User: The target is the RsbT co-antagonist protein RsbRD N-terminal domain-containing protein from Bilophila.

Target sequence: MSTEDIISARRDAAIQKWTEAVFAMYPFETTGFIRTQRDQFANPVGHATRAAGEQIYDAVTGRDVDMEKVHASVAALIRIRAVQDLKPEQAVGVLYLYKSVLRELLLADMLAAGDVQGFLDMGDRLDTLCLMAFNLYLADREQVYAERVAQQRREASQIRRWAARHGLVENQDGE

Starting minibinder: SKLQADVFFELVRFQAALDLSNPEDKAMYDKVEKEIKVALGTKTAEATERFMETPEYKEVMAYKKKFEAR

Modelled complex:
């Protein structure tokens, strides 16, 4: 089989195996509802995960892709994890899980086809996507923290205005 | 396209390697960030090729060559 034939033949199995590994490894995504519901309106986390899995496979294996769609799919997946307060390695590490999936499903056949460099190139592309995902995660976390700080400031301002109306502090609404 | 993907992967790897404590590398980081966004919008191999001929992309690649020699 050619490398292209191997990549095509293993695509559905790789995406399925990766998706299942993601759900098994991360507690928020292990609820029975999230795992089994395929409707994007009933299970947006599951749908986003599966969609990202398809885009990642195609980008990493060198299929013809739109990298803007790849970026958007990864960004959507990472955004979900950023709002769940996962640690960076938990949020981004889902892409890393693809390394074992690709090794299990593609390596032996690609070796037999004489395309060791093709497999190593897949690893390099996956590492690069992980770097992109780290950057996306940090940006999303900065936004989450900025929103938390803004809410704390609004709450403090409300308390100061209440206290000022009741003669407990000076009015400082210009802050 | 495969060319868009190749350019994207190269730019992201280069950006990640820059030393942000070096002011010239920090300025280049911001330039590479802009170029990655433009590259994501190149929907055909021909559009990516035109992007690769821009002075902005060539500036990044020239810097990358010097960076790799350090």
């Amino acid at each position: 089989m050619s490398t292209e034939d191997i990549i095509s033949a293993r695509r559905d199995a790789a995406i399925q195996k990766w998706t299942e590994a993601v759900f098994a490894m991360y507690p928020f995504e292990t609820t029975g509802f999230i795992r089994t519901q395929r409707d994007q309106f009933a299970n947006p986390v599951g749908h986003a995960t599966r969609a990202a899995g398809e885009q990642i496979y195609d980008a990493v294996t060198g299929r013809d892709v739109d990298m803007e769609k790849v970026h958007a799919s990864v960004a959507a997946l990472i955004r979900i994890r950023a709002v769940q307060d996962l640690k960076p390695e938990q949020a981004v590490g889902v892409l890393y899980l693809y390394k074992s999936v690709l090794r299990e499903l593609l390596l032996a056949d690609m070796l037999a086809a004489g395309d060791v460099q093709g497999f190593l190139d897949m690893g390099d592309r996956l590492d690069t996507l992980c770097l992109m995902a780290f950057n996306l995660y940090l940006a999303d976390r900065e936004q989450v923290y900025a929103e938390r700080v803004a809410q704390q400031r609004r709450e403090a301002s409300q308390i100061r205005r209440w206290a000022a109306r009741h003669g407990l502090v000076e009015n400082q609404d210009g802050e | 396209s495969k060319l868009q993907a190749d350019v994207f992967f190269e730019l992201v790897r280069f950006q990640a390697a820059l030393d942000l404590s070096n002011p010239e590398d920090k300025a280049m980081y911001d330039k590479v960030e802009k170029e990655i966004k433009v590259a994501l919008g190149t929907k055909t191999a021909e559009a990516t090729e035109r992007f690769m001929e821009t002075p902005e992309y060539k500036e990044v690649m020239a810097y990358k060559k010097k960076f790799e020699a350090r």

All structures here, and every gain, loss or lack of change, are computed rather than measured.

The first mutant carries the binder edit G41K. What happens?

Advisor: G41, in helix 2, has no steady target contact. Predicted binding is improved. K41 rests against target E68 and forms a salt bridge, so complementary charge probably explains the gain. This mutant becomes the baseline, the design on which further edits are made and judged.

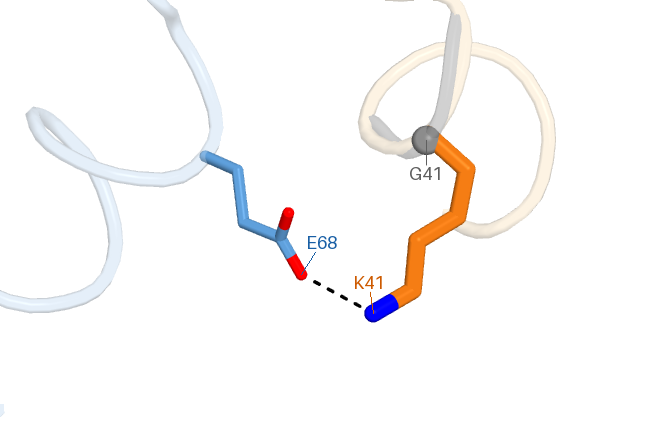
G41K beside target E68, with the old residue gray, the new one orange and the target blue. Here and below, any dashes link polar atoms that lie close in one sampled model; the text counts only contacts that most of the models share.

User: What about A5F?

Advisor: A5, in helix 1, lies against target M67. The edit is computed to be strongly unfavorable. No reliable bound arrangement emerges, perhaps because the ring is too bulky for this spot.

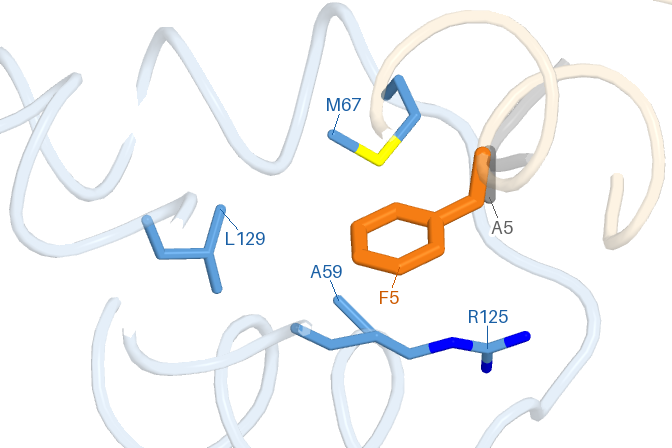
A5F with target A59, M67, R125 and L129.

User: And E35M?

Advisor: E35, in helix 2, makes no lasting contact with the target. Predicted binding is essentially unchanged. Methionine makes none either, which likely explains the indifference, although binder R13 gains contact with target T128. The baseline keeps E35.

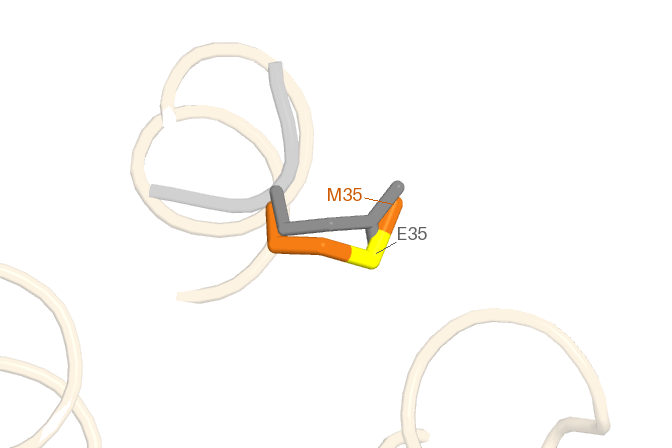
E35M, with no target residue close enough to draw.

User: How do A5N and V32I fare together?

Advisor: A5 touches target M67, while V32, in helix 2, is off the interface. The predicted effect is negative. N5 retains the M67 contact and hydrogen bonds to the backbone of target A59, I32 stays uninvolved, and binder D6 gains a salt bridge to target R125. These contacts don't explain the loss, and neither edit can be blamed alone. Both are dropped.

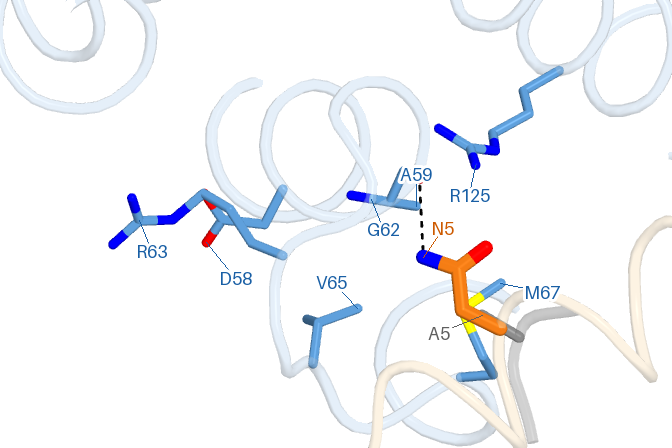
A5N amid target D58, A59, G62, R63, V65, M67 and R125.

User: What does Q4V do?

Advisor: Q4, in helix 1, leans on target M67 and hydrogen bonds to its backbone. Predicted binding is greatly reduced. V4 has no steady contact, binder S1 loses its backbone bond to target V65, and binder K41 stops packing against target E68. Binder D6 and R13 gain contacts with target R125 and T128, respectively. Valine's short, nonpolar side chain cannot replace glutamine's hydrogen bond, which probably loosens this end of the helix.

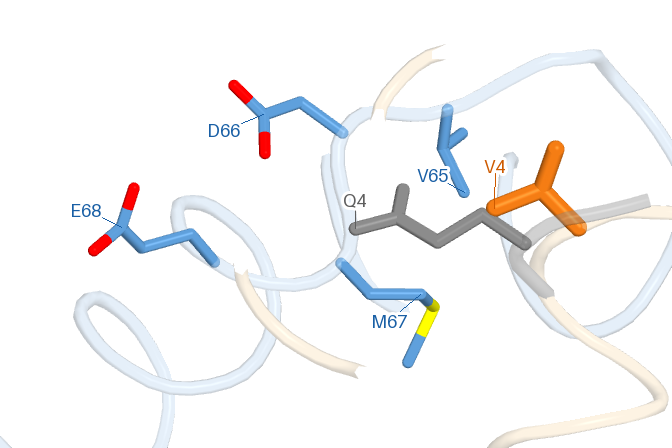
Q4V near target V65, D66, M67 and E68.

User: How does the L40F mutant compare?

Advisor: L40, in helix 2, nestles against target M67, E68 and H71. The predicted effect is strongly negative. The binder can no longer be placed with confidence, suggesting that a rigid ring fits poorly where leucine sits.

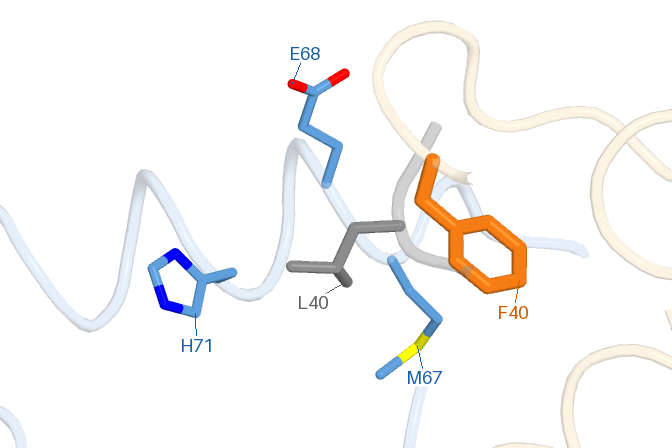
L40F overlaid on the baseline pose, with target M67, E68 and H71.

User: What comes of A16E?

Advisor: A16, in helix 1, only grazes target L131. The edit is computed to be favorable. E16 packs against L131 and hydrogen bonds to the backbone of target M132, while binder D6 pairs with target R125. The longer side chain seems to reach a surface that alanine hardly can. A16E joins G41K in the baseline.

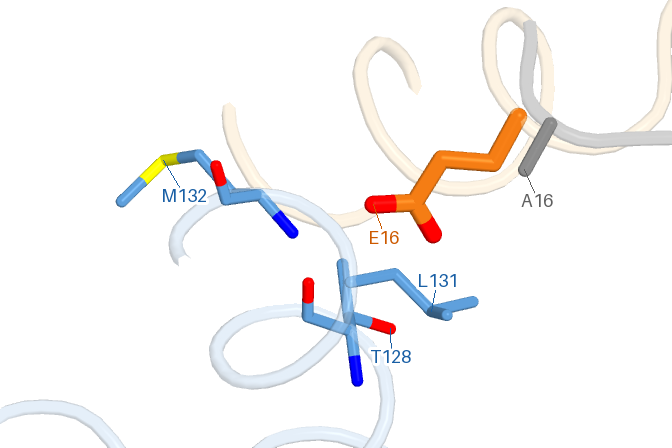
A16E with target T128, L131 and M132.

User: And E49K?

Advisor: E49, in helix 3, has no stable contact with the target. Predicted binding is sharply reduced, and the mutant has no dependable bound position. Contacts offer no explanation, though reversing a charge might disturb the binder's own fold.

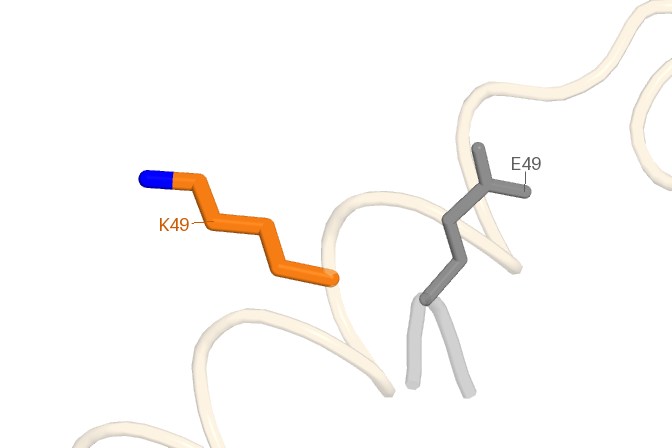
E49K overlaid on the baseline pose, with no target residue near enough to show.

User: What happens with F8M?

Advisor: F8, in helix 1, presses against target M67 and M132. The edit is computed to be highly unfavorable, leaving the complex uncertain. A broad aromatic ring probably fills the space between those methionines better than a thin, flexible chain.

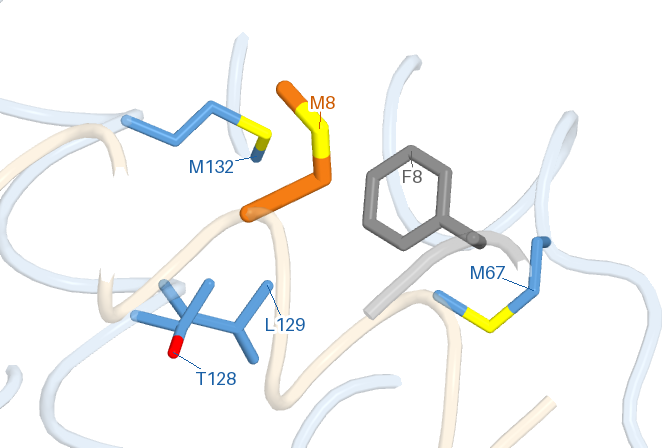
F8M overlaid on the baseline pose, with target M67, T128, L129 and M132.

User: What about R13Y with K43N?

Advisor: In this baseline, R13 in helix 1 forms a salt bridge with target D124, and the loop residue K43 bridges to target D66 and E68. Predicted binding is reduced. Y13 rests on D124 and N43 merely brushes D66. Binder F8 also loses its packing with target M132, as do binder L40 and K41 with target E68. Removing positive charges that face acidic residues is a plausible cause, but the edits' shares can't be separated.

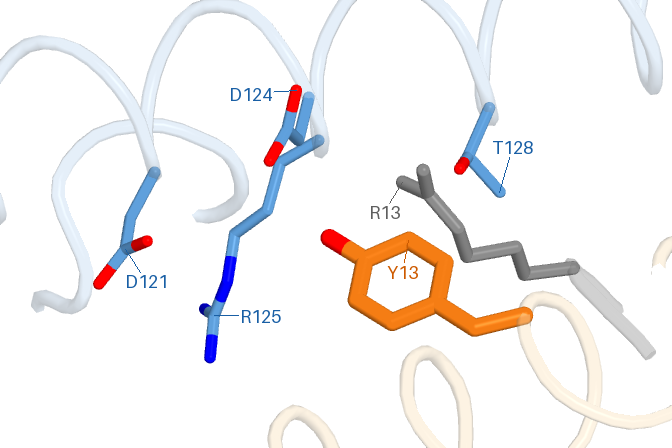
R13Y with target D121, D124, R125 and T128.

User: How does D6E turn out?

Advisor: D6, in helix 1, holds a salt bridge to target R125. The predicted effect is strongly negative. E6 finds no steady partner, the binder shifts, and its K41 stops packing against target E68. Since the charge is the same, side-chain length appears to matter.

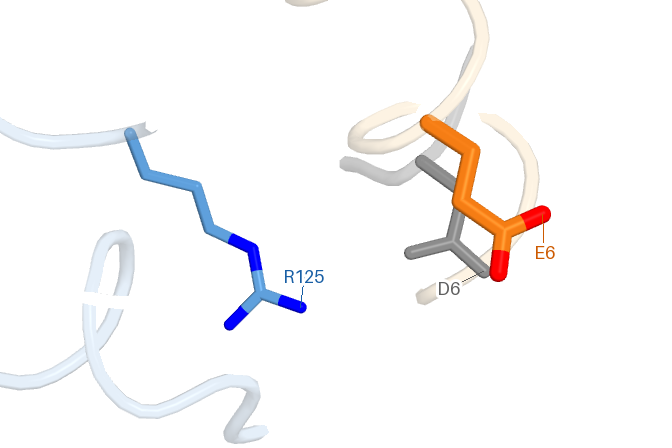
D6E beside target R125.

User: And the mutant with E16H and L40T?

Advisor: E16 touches target L131 and bonds to the M132 backbone, while L40 meets target M67, E68 and H71. The pair is computed to be unfavorable. H16 keeps only L131, and T40 only E68. Binder D6 loses its bridge to target R125, and binder K41 its packing with E68. The missing hydrogen bond, threonine's smaller nonpolar surface, or both could be responsible.

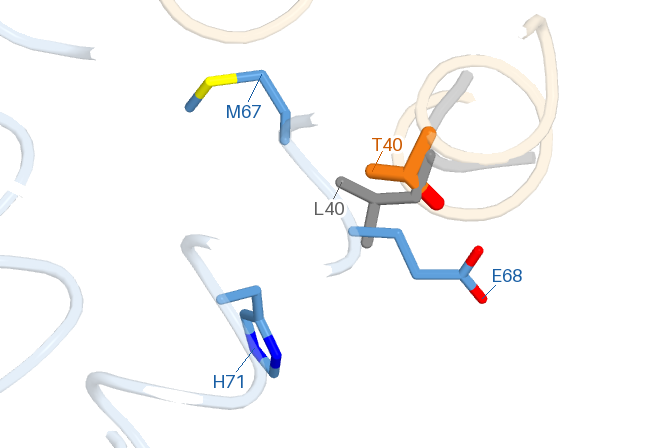
L40T with target M67, E68 and H71.

User: What does A5N do together with V60I?

Advisor: A5 still touches only target M67, and V60, in helix 4, is off the interface. The predicted effect is positive. On the target, N5 hydrogen bonds to R125 and the backbones of D58, A59 and R63, and packs against A59, G62 and M67. I60 makes no steady contact.

An amide can both donate and accept hydrogen bonds, which may suit this spot where a target helix gives way to a loop. However, A5N lost ground when paired with V32I before E16 was present, so context seems to matter, and neither edit earns sole credit. Both enter the baseline.

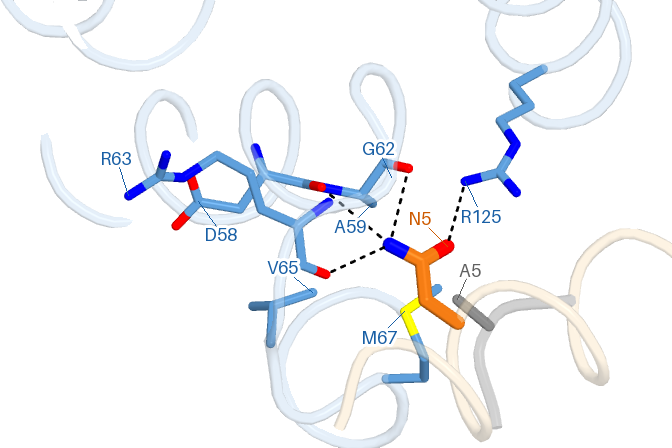
A5N surrounded by target D58, A59, G62, R63, V65, M67 and R125.

User: How about Q4Y plus V12Q?

Advisor: Q4 contacts target M67 and bonds to its backbone, and V12, also in helix 1, sits against target T128. Predicted binding is greatly reduced, with no trustworthy placement of the binder. Tyrosine may fail to reproduce the backbone bond, or glutamine may suit valine's small packing site poorly.

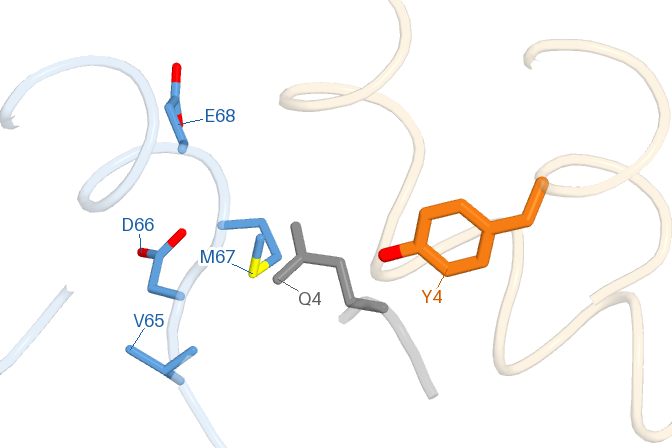
Q4Y overlaid on the baseline pose, with target V65, D66, M67 and E68.

User: And S1A with Q4R?

Advisor: S1, at the binder's tip, uses its backbone to hydrogen bond with target D64 and V65, while Q4 holds target M67. This mutant is computed to be strongly unfavorable. A1 simply rests on D64, and R4 trades M67 for a salt bridge with D64. Binder N5 loses its bonds to target D58 and A59, along with its A59 packing. The new charge pair apparently cannot replace that network, though either edit could contribute.

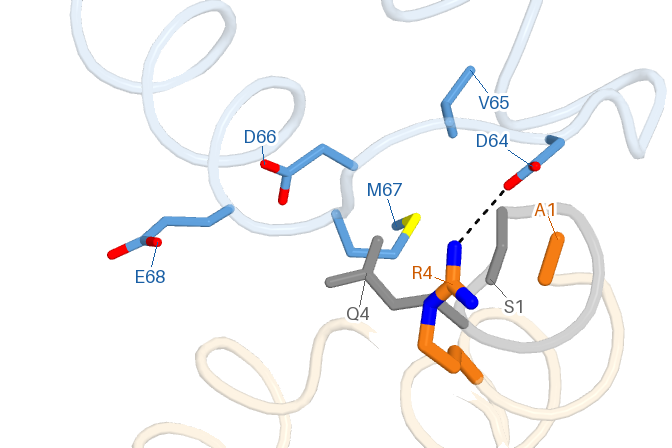
Q4R and S1A with target D64, V65, D66, M67 and E68.

User: What follows from F9M and R13E?

Advisor: F9, in helix 1, is tucked among target A59, M67, R125, T128 and L129. R13 now only skims target D121, D124, R125 and T128. The predicted effect is severely negative, and no convincing complex forms. Losing the ring could leave a cavity, and E13 could repel the target's aspartates, but this mutant can't distinguish the two.

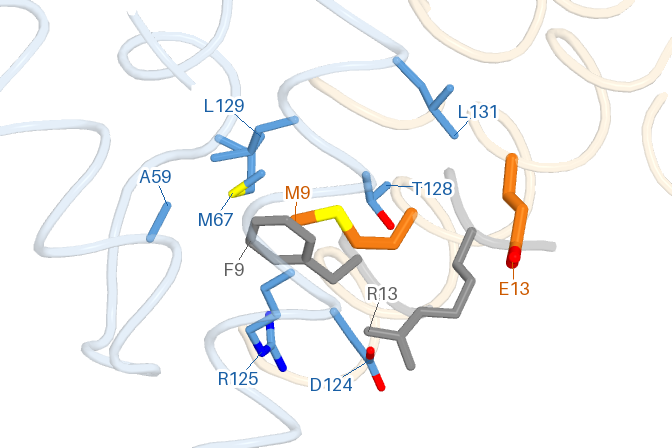
F9M and R13E with target A59, M67, D124, R125, T128, L129 and L131.

User: What about F8Y with R13L?

Advisor: F8 lies against target M67 and M132, and R13 lightly touches the area around target D124. Predicted binding is much reduced, and the binder's position is unresolved. Tyrosine's hydroxyl may be unwelcome between methionines, while leucine removes a positive charge near acidic residues. Either could matter.

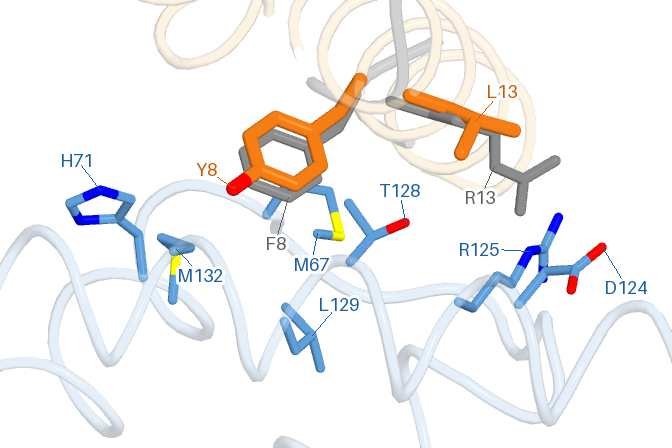
F8Y and R13L with target M67, H71, D124, R125, T128, L129 and M132.

User: How does N5S fare?

Advisor: N5 bonds to target D58, A59, R63 and R125, and packs against A59, G62 and M67. The edit is computed to be very unfavorable. S5 keeps only M67 and R125. Binder K2 comes close to the like-charged target R125, and binder E16 loses packing with target T128. Serine is probably too short to span the backbone groups that asparagine reaches, so the baseline keeps N5.

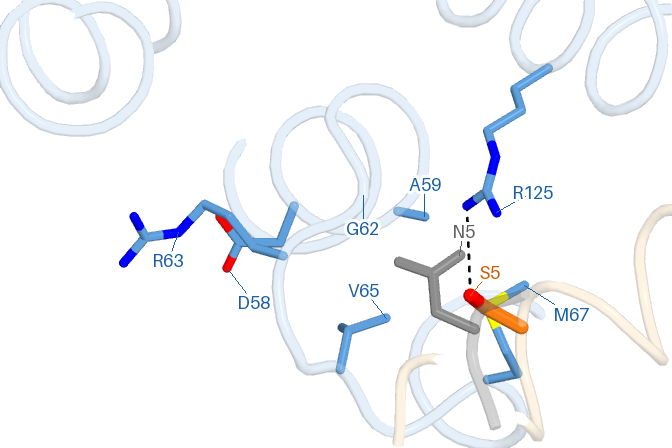
N5S with target D58, A59, G62, R63, V65, M67 and R125.

User: Which design is best overall?

Advisor: It is the baseline carrying A5N, A16E, G41K and V60I. Its predicted binding is greatly improved over the start, and its interface is modelled with confidence.

Final sequence: SKLQNDVFFELVRFQEALDLSNPEDKAMYDKVEKEIKVALKTKTAEATERFMETPEYKEIMAYKKKFEAR

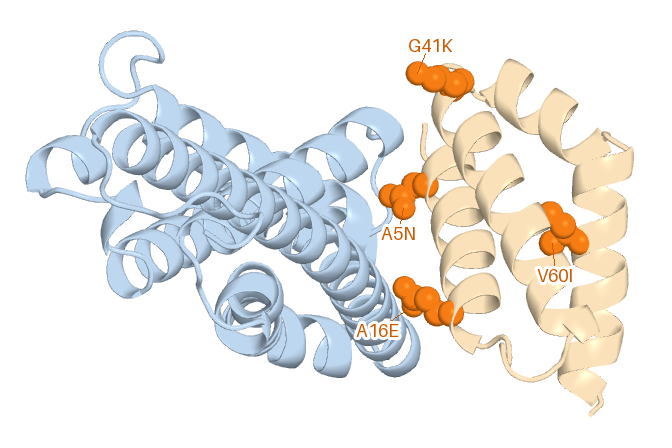
The final complex, with the target pale blue, the binder pale orange and the changed side chains as orange spheres.

User: What does this target want from a binder?

Advisor: The predictions favor a nonpolar core: phenylalanines at binder positions 8 and 9 and leucine at 40 around target M67, with V12 against target T128. Beside it they favor hydrogen bonds to the target's backbone, from binder S1, Q4 and, in the final context, N5. A long glutamate at binder position 16 extends the interface to target L131 and M132. Matching charges complete it, with binder K41 and K43 facing the target's D66 and E68 patch, and binder D6 paired with target R125.

They disfavor phenylalanine at binder positions 5 or 40, valine at 4, serine at 5, methionine at 8 and even glutamate at 6. Every mutant replacing binder R13 also loses ground, though always alongside another edit. Positions outside the interface need care too, since the binder edit E49K is computed to be strongly unfavorable.